Reshaping a nanobody against an arsenate reductase-like protein

The surface this nanobody covers is a mostly helical patch on an arsenate reductase-like protein from Leadbetterella byssophila. It mixes greasy side chains, such as leucine and isoleucine, with small alanines and polar threonine, glutamine and lysine.

The target sequence: MDTVKIYGIPNCDTVKKAITYLKDNQVPYIFHNFKTDGISPEKLKEWFETFGFNKVVNKSSSTYRALEDKSLVETPESAIKILQATPSMIKRPILENGNNKRIGFKKEEYDELFLK

The starting nanobody: QVQLAESGGGLVQPGGSLRLSCSASGGIERVLREGWYRQAPGKQRELVASIIIILGGETNYADSVKGRFTISRDNVEKRVYLEMNNLKPEDTAVYYCNAITLYGNYWGQGTQVTVSS

Co-folded model of the target and the binder:
């Protein structure tokens, strides 16, 4: 059986929409909660390569605006520790279905994966 | 080498209180976030409380401990505390302090907290 992994923070509206989509389409999934489960440096590096560094780091977040030293998230090496310390700066959800990966929730992109 | 050490664990009656302390040796620098985790026998380690230094000391708590536990930090001594009030048998676990810095992610060895009548 194929198992979808979805990464995010509970109570985030976009994450809720993605989970609702998966439930409505009877797609089994495992939820990875950034706040309680953490996130490995290796997974973050993989996402930087897959989606692009500037797409993974959510510079629109209130968390990003609160950083006094924004240079800490200008390189992948320093940003890993910042994202681990405050995962609300990670663009979410991230969905993985084998080698198929999506960032954010767009119904059309999920339809490509889960509908014929 | 940075080493974290917890203290303040022990045996306490239900409804009692404990204060955990975490100290660092080896010169901890550029701290981003500190926190307390716990692990009960047969269960996965879970976040109890965190304090996010780079966000002005913003705190977070697990729902199961809100209103009973308080995390705080002495920024001069670089000590982190967990005040635990109205303890319940469900709070029985090994408690670990954690510090995420620009240079590493560090864990203490743990201190046992047992809540039993």
């Amino acid at each position: 059986m194929d198992t979808v992994k979805i990464y995010g923070i509970p109570n985030c509206d976009t994450v809720k929409k993605a989970i609702t989509y998966l439930k409505d389409n009877q797609v089994p999934y495992i939820f990875h909660n950034f706040k309680t489960d953490g996130i490995s440096p290796e997974k973050l590096k993989e996402w930087f390569e897959t989606f692009g560094f500037n797409k993974v780091v959510n510079k629109s977040s209130s968390t990003y605006r609160a950083l006094e030293d924004k240079s800490l998230v200008e390189t992948p090496e320093s940003a890993i520790k910042i994202l681990q310390a405050t995962p609300s700066m990670i663009k979410r959800p991230i969905l993985e279905n084998g080698n198929n990966k999506r960032i954010g929730f767009k119904k059309e992109e999920y339809d490509e994966l889960f509908l014929k | 080498q940075v080493q974290l050490a917890e203290s303040g664990g022990g045996l306490v009656q239900p409804g009692g209180s404990l204060r955990l302390s975490c100290s660092a040796s080896g010169g901890i620098e550029r701290v981003l976030r500190e926190g307390w985790y716990r692990q009960a026998p047969g269960k996965q380690r879970e976040l109890v409380a965190s304090i996010i230094i780079i966000l002005g000391g913003e705190t977070n708590y697990a729902d199961s401990v809100k209103g009973r536990f308080t995390i705080s930090r002495d920024n001069v001594e670089k000590r982190v505390y967990l005040e635990m009030n109205n303890l319940k048998p469900e709070d029985t676990a090994v408690y670990y302090c954690n510090a995420i810095t620009l240079y590493g992610n560090y864990w203490g060895q743990g201190t046992q907290v047992t809540v039993s009548s």

All the structures and outcomes here come from prediction, and none has been measured. Residues are numbered sequentially along each chain, without an antibody numbering scheme. Every replacement is in the nanobody, mainly around its three binding loops, CDR1, CDR2 and CDR3. Each variant is built from and compared with the parent sequence, meaning the best design up to that point.

1. The first variant has valine in place of Leu32 and phenylalanine in place of Leu102. In CDR1, Leu32 rests against the target's Lys81, Ile82 and Ala85, while in CDR3, Leu102 meets the target's Leu72. The predicted effect is negative, and the starting design remains the parent sequence. The variant has no reliable placement on the target. Valine may be too short or the phenyl ring too bulky, but the two effects cannot be separated.

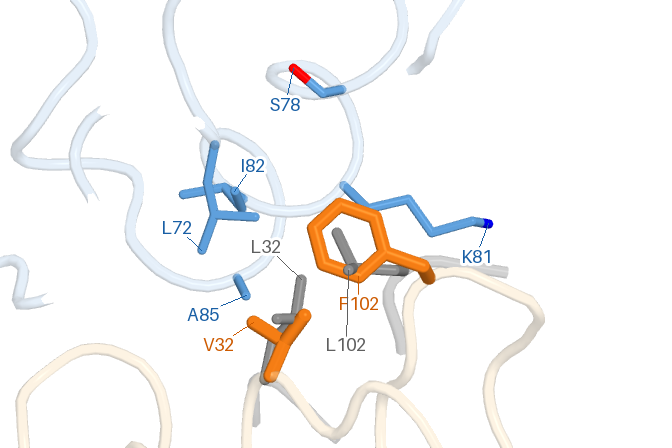
Valine in place of Leu32 and phenylalanine in place of Leu102 near the target's Leu72, Lys81, Ile82 and Ala85, with old side chains in gray, new ones in orange and target residues in blue. Here and below, any dashes link polar atoms that lie close in one sampled model; the text counts only contacts that most of the models share.

2. In CDR2, valine goes in place of Ile54, which touches the target's Leu67 and Ile82, and isoleucine in place of Leu55, which touches its Thr63 and Ala66. The modelled interaction gets stronger, and both replacements are carried forward. Val54 keeps Leu67 but gives up Ile82, while Ile55 keeps its predecessor's partners and adds Leu67. The two hydrophobic side chains may now fit better around that target leucine, though neither can take the credit alone.

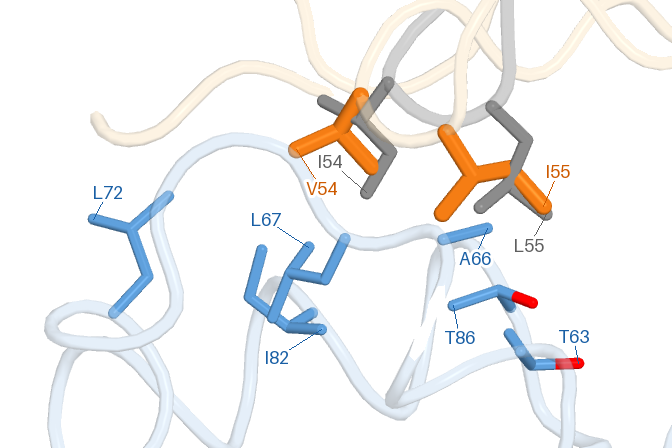
Valine in place of Ile54 and isoleucine in place of Leu55, with the target's Thr63, Ala66, Leu67 and Ile82.

3. This variant puts tryptophan in place of Ile55 and tyrosine in place of Leu102. The isoleucine lies across the target's Thr63, Ala66 and Leu67, and the leucine sits against its Leu72. By the score, the pair is far inferior to the parent sequence and is dropped. No dependable complex emerges. Both replacements put large, rigid rings where compact aliphatic groups were, so crowding at either site is plausible.

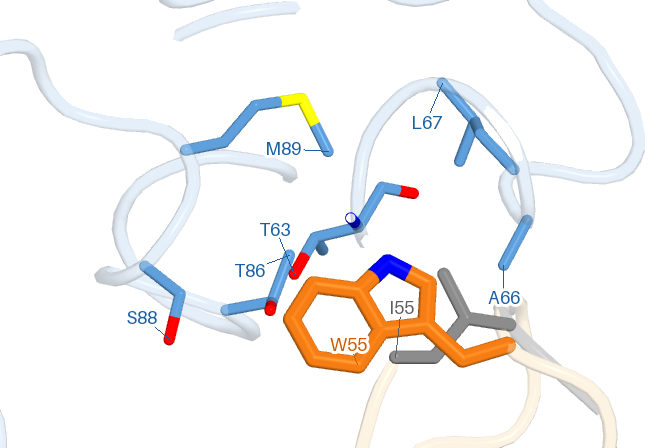
Tryptophan in place of Ile55, laid onto the parent's pose beside the target's Thr63, Ala66 and Leu67.

4. Next come glycine in place of Arg33, a CDR1 residue touching the target's Ala85, and histidine in place of Ile55, on the target's Thr63, Ala66 and Leu67. The combination is computed to be strongly unfavorable and is set aside, with the nanobody's position left uncertain. Glycine removes a side chain and may loosen the loop, while histidine brings a polar ring to a largely nonpolar contact. Either could be responsible.

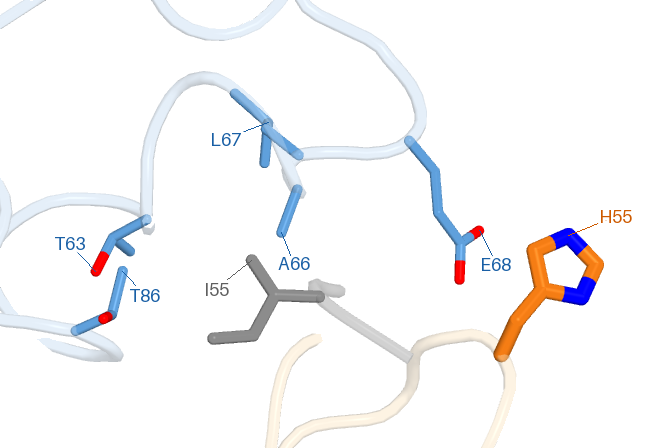
Histidine in place of Ile55, overlaid on the parent's pose near the target's Thr63, Ala66 and Leu67.

5. Here the only replacement is glutamine in place of Ile52, a CDR2 residue that leans on the target's Thr86. The modelled interaction gets much weaker, so isoleucine stays. The prediction no longer settles on a binding arrangement. Threonine has a methyl group as well as a hydroxyl, and this spot probably suits a compact hydrocarbon better than a longer, flexible amide.

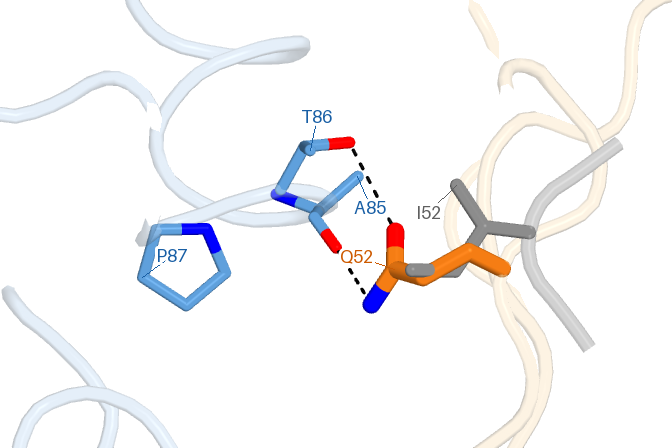
Glutamine in place of Ile52, with the target's Ala85, Thr86 and Pro87.

6. Glycine goes in place of Ile53, which has no consistent contact with the target, and threonine in place of Gly56, which only grazes the target's Glu68. The predicted effect is sharply negative, and neither is kept. There is no trustworthy docked structure, and the old contacts do not explain the loss. Glycine allows backbone angles that other residues resist, so moving it within CDR2 may reshape the loop.

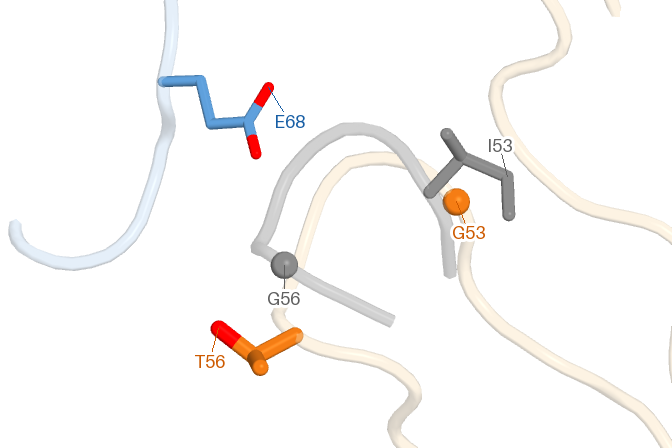
Glycine in place of Ile53 and threonine in place of Gly56, shown with the target's Glu68.

7. This variant carries tyrosine in place of Val54, whose one partner on the target is Leu67. It is far inferior by the score, and the parent sequence stands. With no convincing placement, there are no new contacts to interpret. One possibility is that the much larger ring cannot settle while the rest of the interface stays as it is.

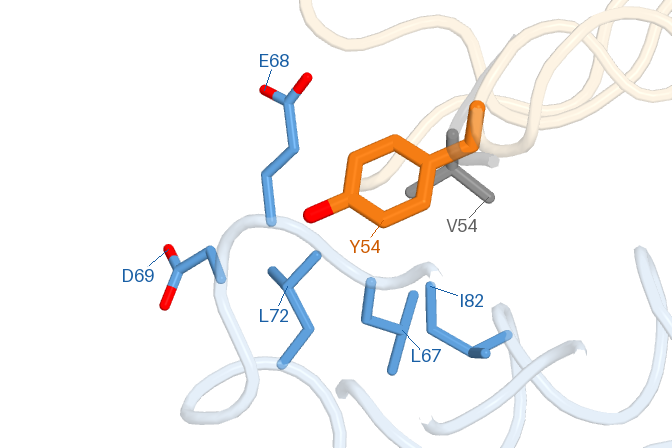
Tyrosine in place of Val54, near the target's Leu67, Glu68, Leu72 and Ile82.

8. Leucine in place of Val54 is paired with valine in place of Ile100. Val54 touches the target's Leu67, and Ile100, in CDR3, lies against its Gln84 and Ala85. The modelled interaction gets far weaker, and the variant is discarded. How it would sit on the target is unresolved. Both sites stay hydrophobic, which suggests a problem of shape or reach at one or both.

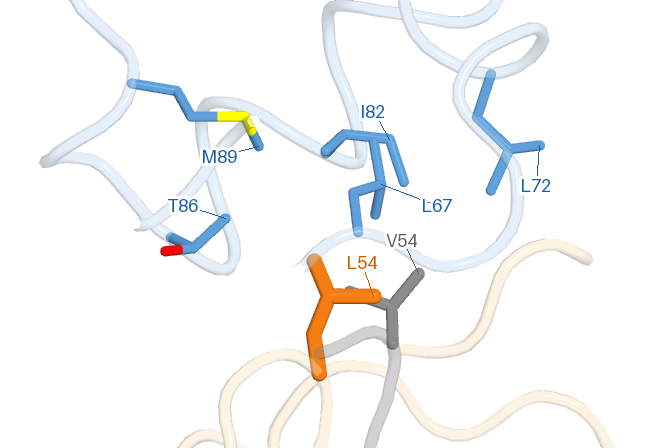
Leucine in place of Val54, with the target's Leu67, Leu72, Ile82 and Thr86.

9. Now tyrosine in place of Val54 comes with leucine in place of Ile100. The outgoing residues again touch the target's Leu67 and its Gln84 and Ala85, respectively. The pair is computed to be favorable, and this becomes the parent sequence. Tyr54 spans the target's Leu67, Ile82 and Thr86 and forms a hydrogen bond with Thr86, while Leu100 adds the target's Lys81 to the previous contacts. Elsewhere, the nanobody's Arg33 gains a hydrogen bond to the backbone of the target's Gln84, and its Glu58 gains a salt bridge with the target's Lys35. Only Leu100 distinguishes this from variant 7, so it may let the nanobody sit in a way that accommodates the ring. Leu100 is not tested without the tyrosine.

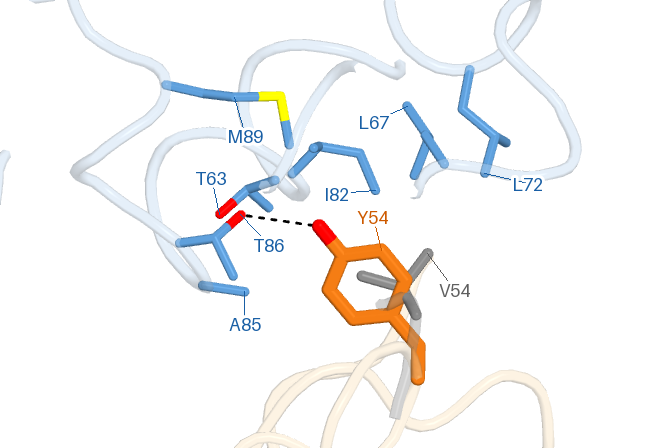
Tyrosine in place of Val54, among the target's Leu67, Ile82, Ala85 and Thr86.

10. Valine goes in place of Ile55, which still covers the target's Thr63, Ala66 and Leu67. The predicted effect is strongly negative, and Ile55 is retained. The complex can no longer be modelled with confidence. Valine has the same branching as isoleucine with one carbon fewer, so that extra reach probably matters here.

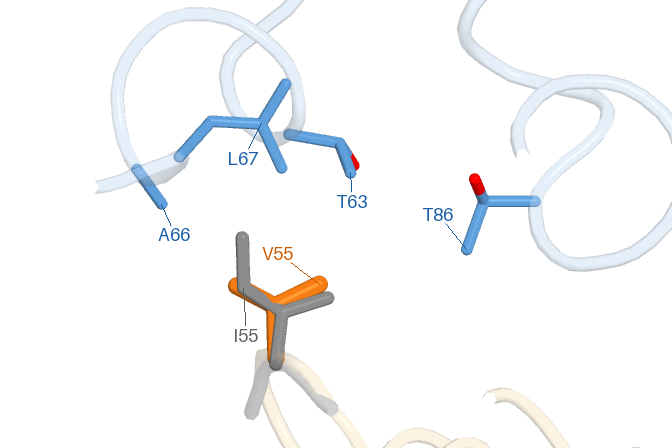
Valine in place of Ile55, facing the target's Thr63, Ala66 and Leu67.

11. This variant has phenylalanine in place of Ile52, next to the target's Thr86, and isoleucine in place of Leu102, next to its Leu72. The score rates it far inferior, and it goes no further. Its orientation on the target is in doubt. The ring may overfill the space at position 52, or branching closer to the backbone may spoil the fit at 102.

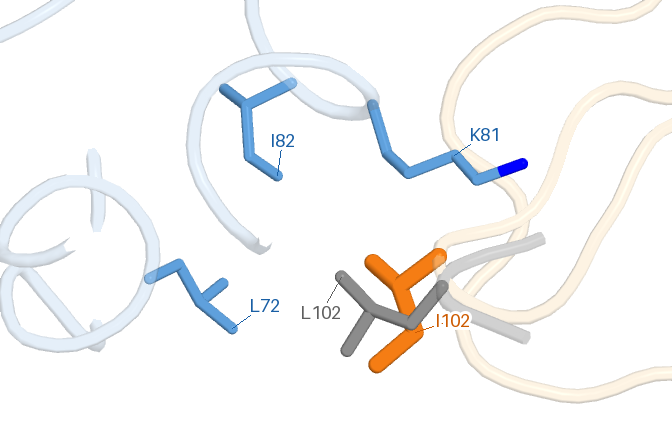
Isoleucine in place of Leu102, with the target's Leu72, Lys81 and Ile82.

12. Isoleucine in place of Tyr54 accompanies arginine in place of Ile55. Together the old residues cover the target's Thr63, Ala66, Leu67, Ile82 and Thr86, with the tyrosine hydrogen bonding to the last. The modelled interaction gets much weaker, leaving the parent sequence unchanged. No clear binding mode is found. Isoleucine at 54 is tolerated in the starting design, but here it removes the tyrosine's hydrogen bond just as arginine brings a charge to a mostly nonpolar patch. Both may contribute.

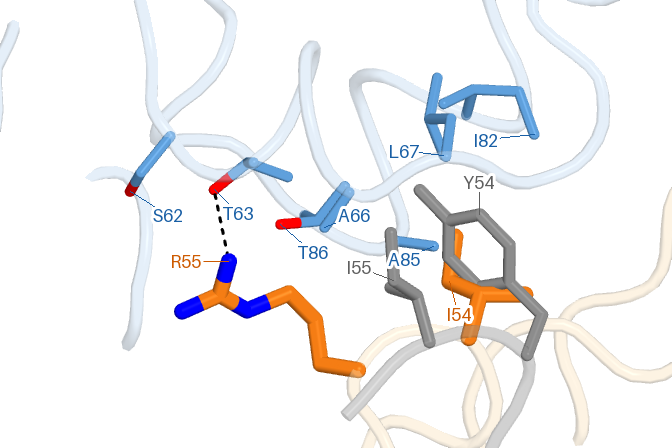
Isoleucine in place of Tyr54 and arginine in place of Ile55, by the target's Thr63, Ala66, Leu67, Ile82 and Thr86.

13. Glutamate goes in place of Leu32, which sits on the target's Lys81, Ile82 and Ala85, and tyrosine in place of Thr101, which only brushes that lysine. This is computed to be highly unfavorable and is not adopted. The prediction offers no firm arrangement of the two proteins. Although glutamate could in principle pair with the lysine, burying its charge against isoleucine and alanine is likely to be costly. The added ring at 101 may also interfere.

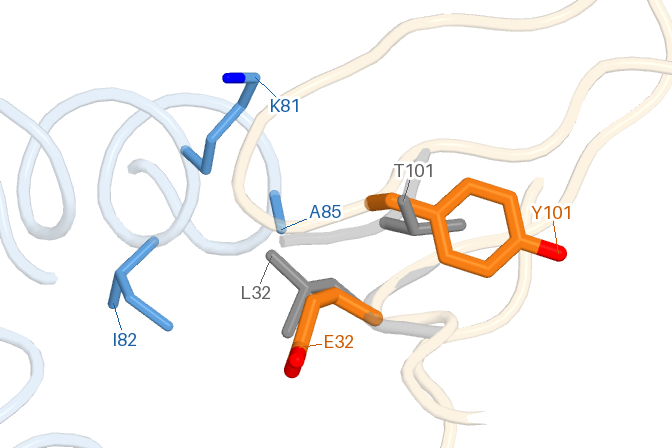
Glutamate in place of Leu32 and tyrosine in place of Thr101, laid onto the parent's pose at the target's Lys81, Ile82 and Ala85.

14. The single replacement is isoleucine in place of Arg33, which touches the target's Ala85 and hydrogen bonds to the backbone of its Gln84. By the score the variant is far inferior, so arginine remains. The nanobody loses its well-defined position. Isoleucine has neither arginine's length nor its side-chain hydrogen bond donors, which may explain the loss. The glycine in variant 4 lacks both too.

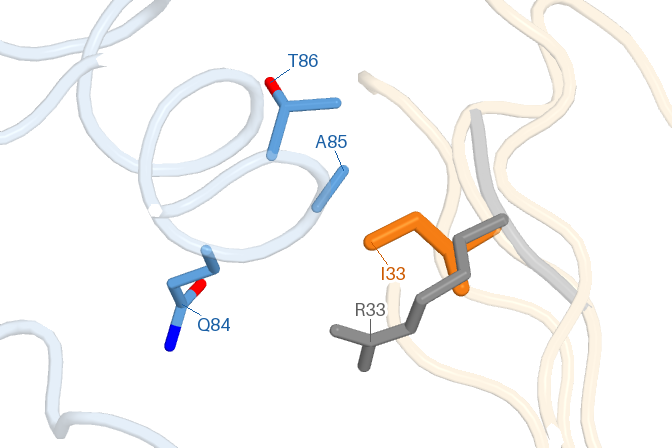
Isoleucine in place of Arg33, overlaid on the parent's pose near the target's Gln84, Ala85 and Thr86.

15. Glutamine in place of Leu32 is combined with aspartate in place of Glu58. The leucine contacts the target's Lys81, Ile82 and Ala85, and the glutamate forms the salt bridge to its Lys35. The predicted effect is heavily negative, and both are rejected. No credible complex is available to inspect. Glutamine makes a greasy contact polar, while aspartate keeps the charge but may fall short of the lysine.

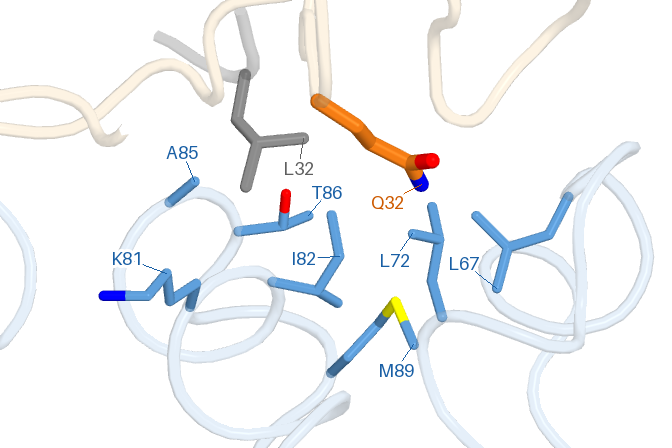
Glutamine in place of Leu32, with the target's Lys81, Ile82 and Ala85.

16. This variant puts valine in place of Ile52, the residue resting on the target's Thr86. The modelled interaction gets stronger, and the replacement is kept. Val52 touches the same threonine, so the contacts alone do not account for the gain. A tight space that prefers a small nonpolar group would fit this result and those with glutamine and phenylalanine.

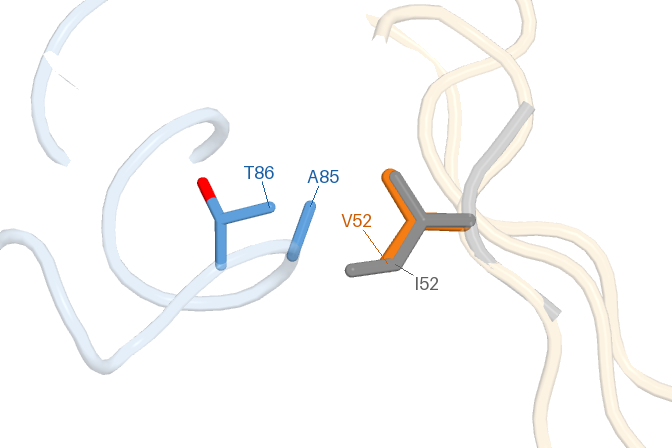
Valine in place of Ile52, beside the target's Ala85 and Thr86.

Variant 16 is the best design overall, far superior to the start by the score and with a confidently predicted interface. It differs from the start at Val52, Tyr54, Ile55 and Leu100.

The final nanobody: QVQLAESGGGLVQPGGSLRLSCSASGGIERVLREGWYRQAPGKQRELVASIVIYIGGETNYADSVKGRFTISRDNVEKRVYLEMNNLKPEDTAVYYCNALTLYGNYWGQGTQVTVSS

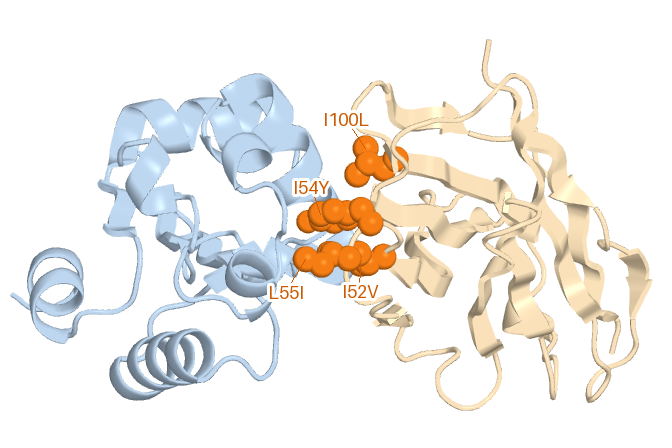
The whole final complex, with the target in pale blue, the nanobody in pale orange and the side chains that differ from the start as orange spheres.

For this target, the predictions favor closely fitted hydrophobic contacts, supported by a few polar ones. In CDR2, that means a small valine at 52 against the target's Thr86 and isoleucine at 55 across its Thr63, Ala66 and Leu67. Tyrosine at 54 covers the target's Leu67 and Ile82 and hydrogen bonds to its Thr86, but is favored only together with leucine at 100, which lies on the target's Lys81, Gln84 and Ala85. Leucines at 32 and 102 meet the target's Ile82 region and Leu72, though their alternatives are only tested in pairs.

On the polar side, the predictions favor arginine at 33, by the backbone of the target's Gln84. The final model also has the nanobody's Glu58 paired with the target's Lys35. Two untested framework residues add to the site: Asn60 hydrogen bonds to the backbone of that lysine, and Leu47 touches the target's Thr36.

The clearest things to avoid, by these predictions, are glutamine at 52, shortening 55 to valine, isoleucine at 33, and tyrosine at 54 while 100 is still isoleucine. Paired replacements argue more tentatively against polar groups at 32, rings at 52, 55 or 102, a charge at 55, and moving the glycine within CDR2.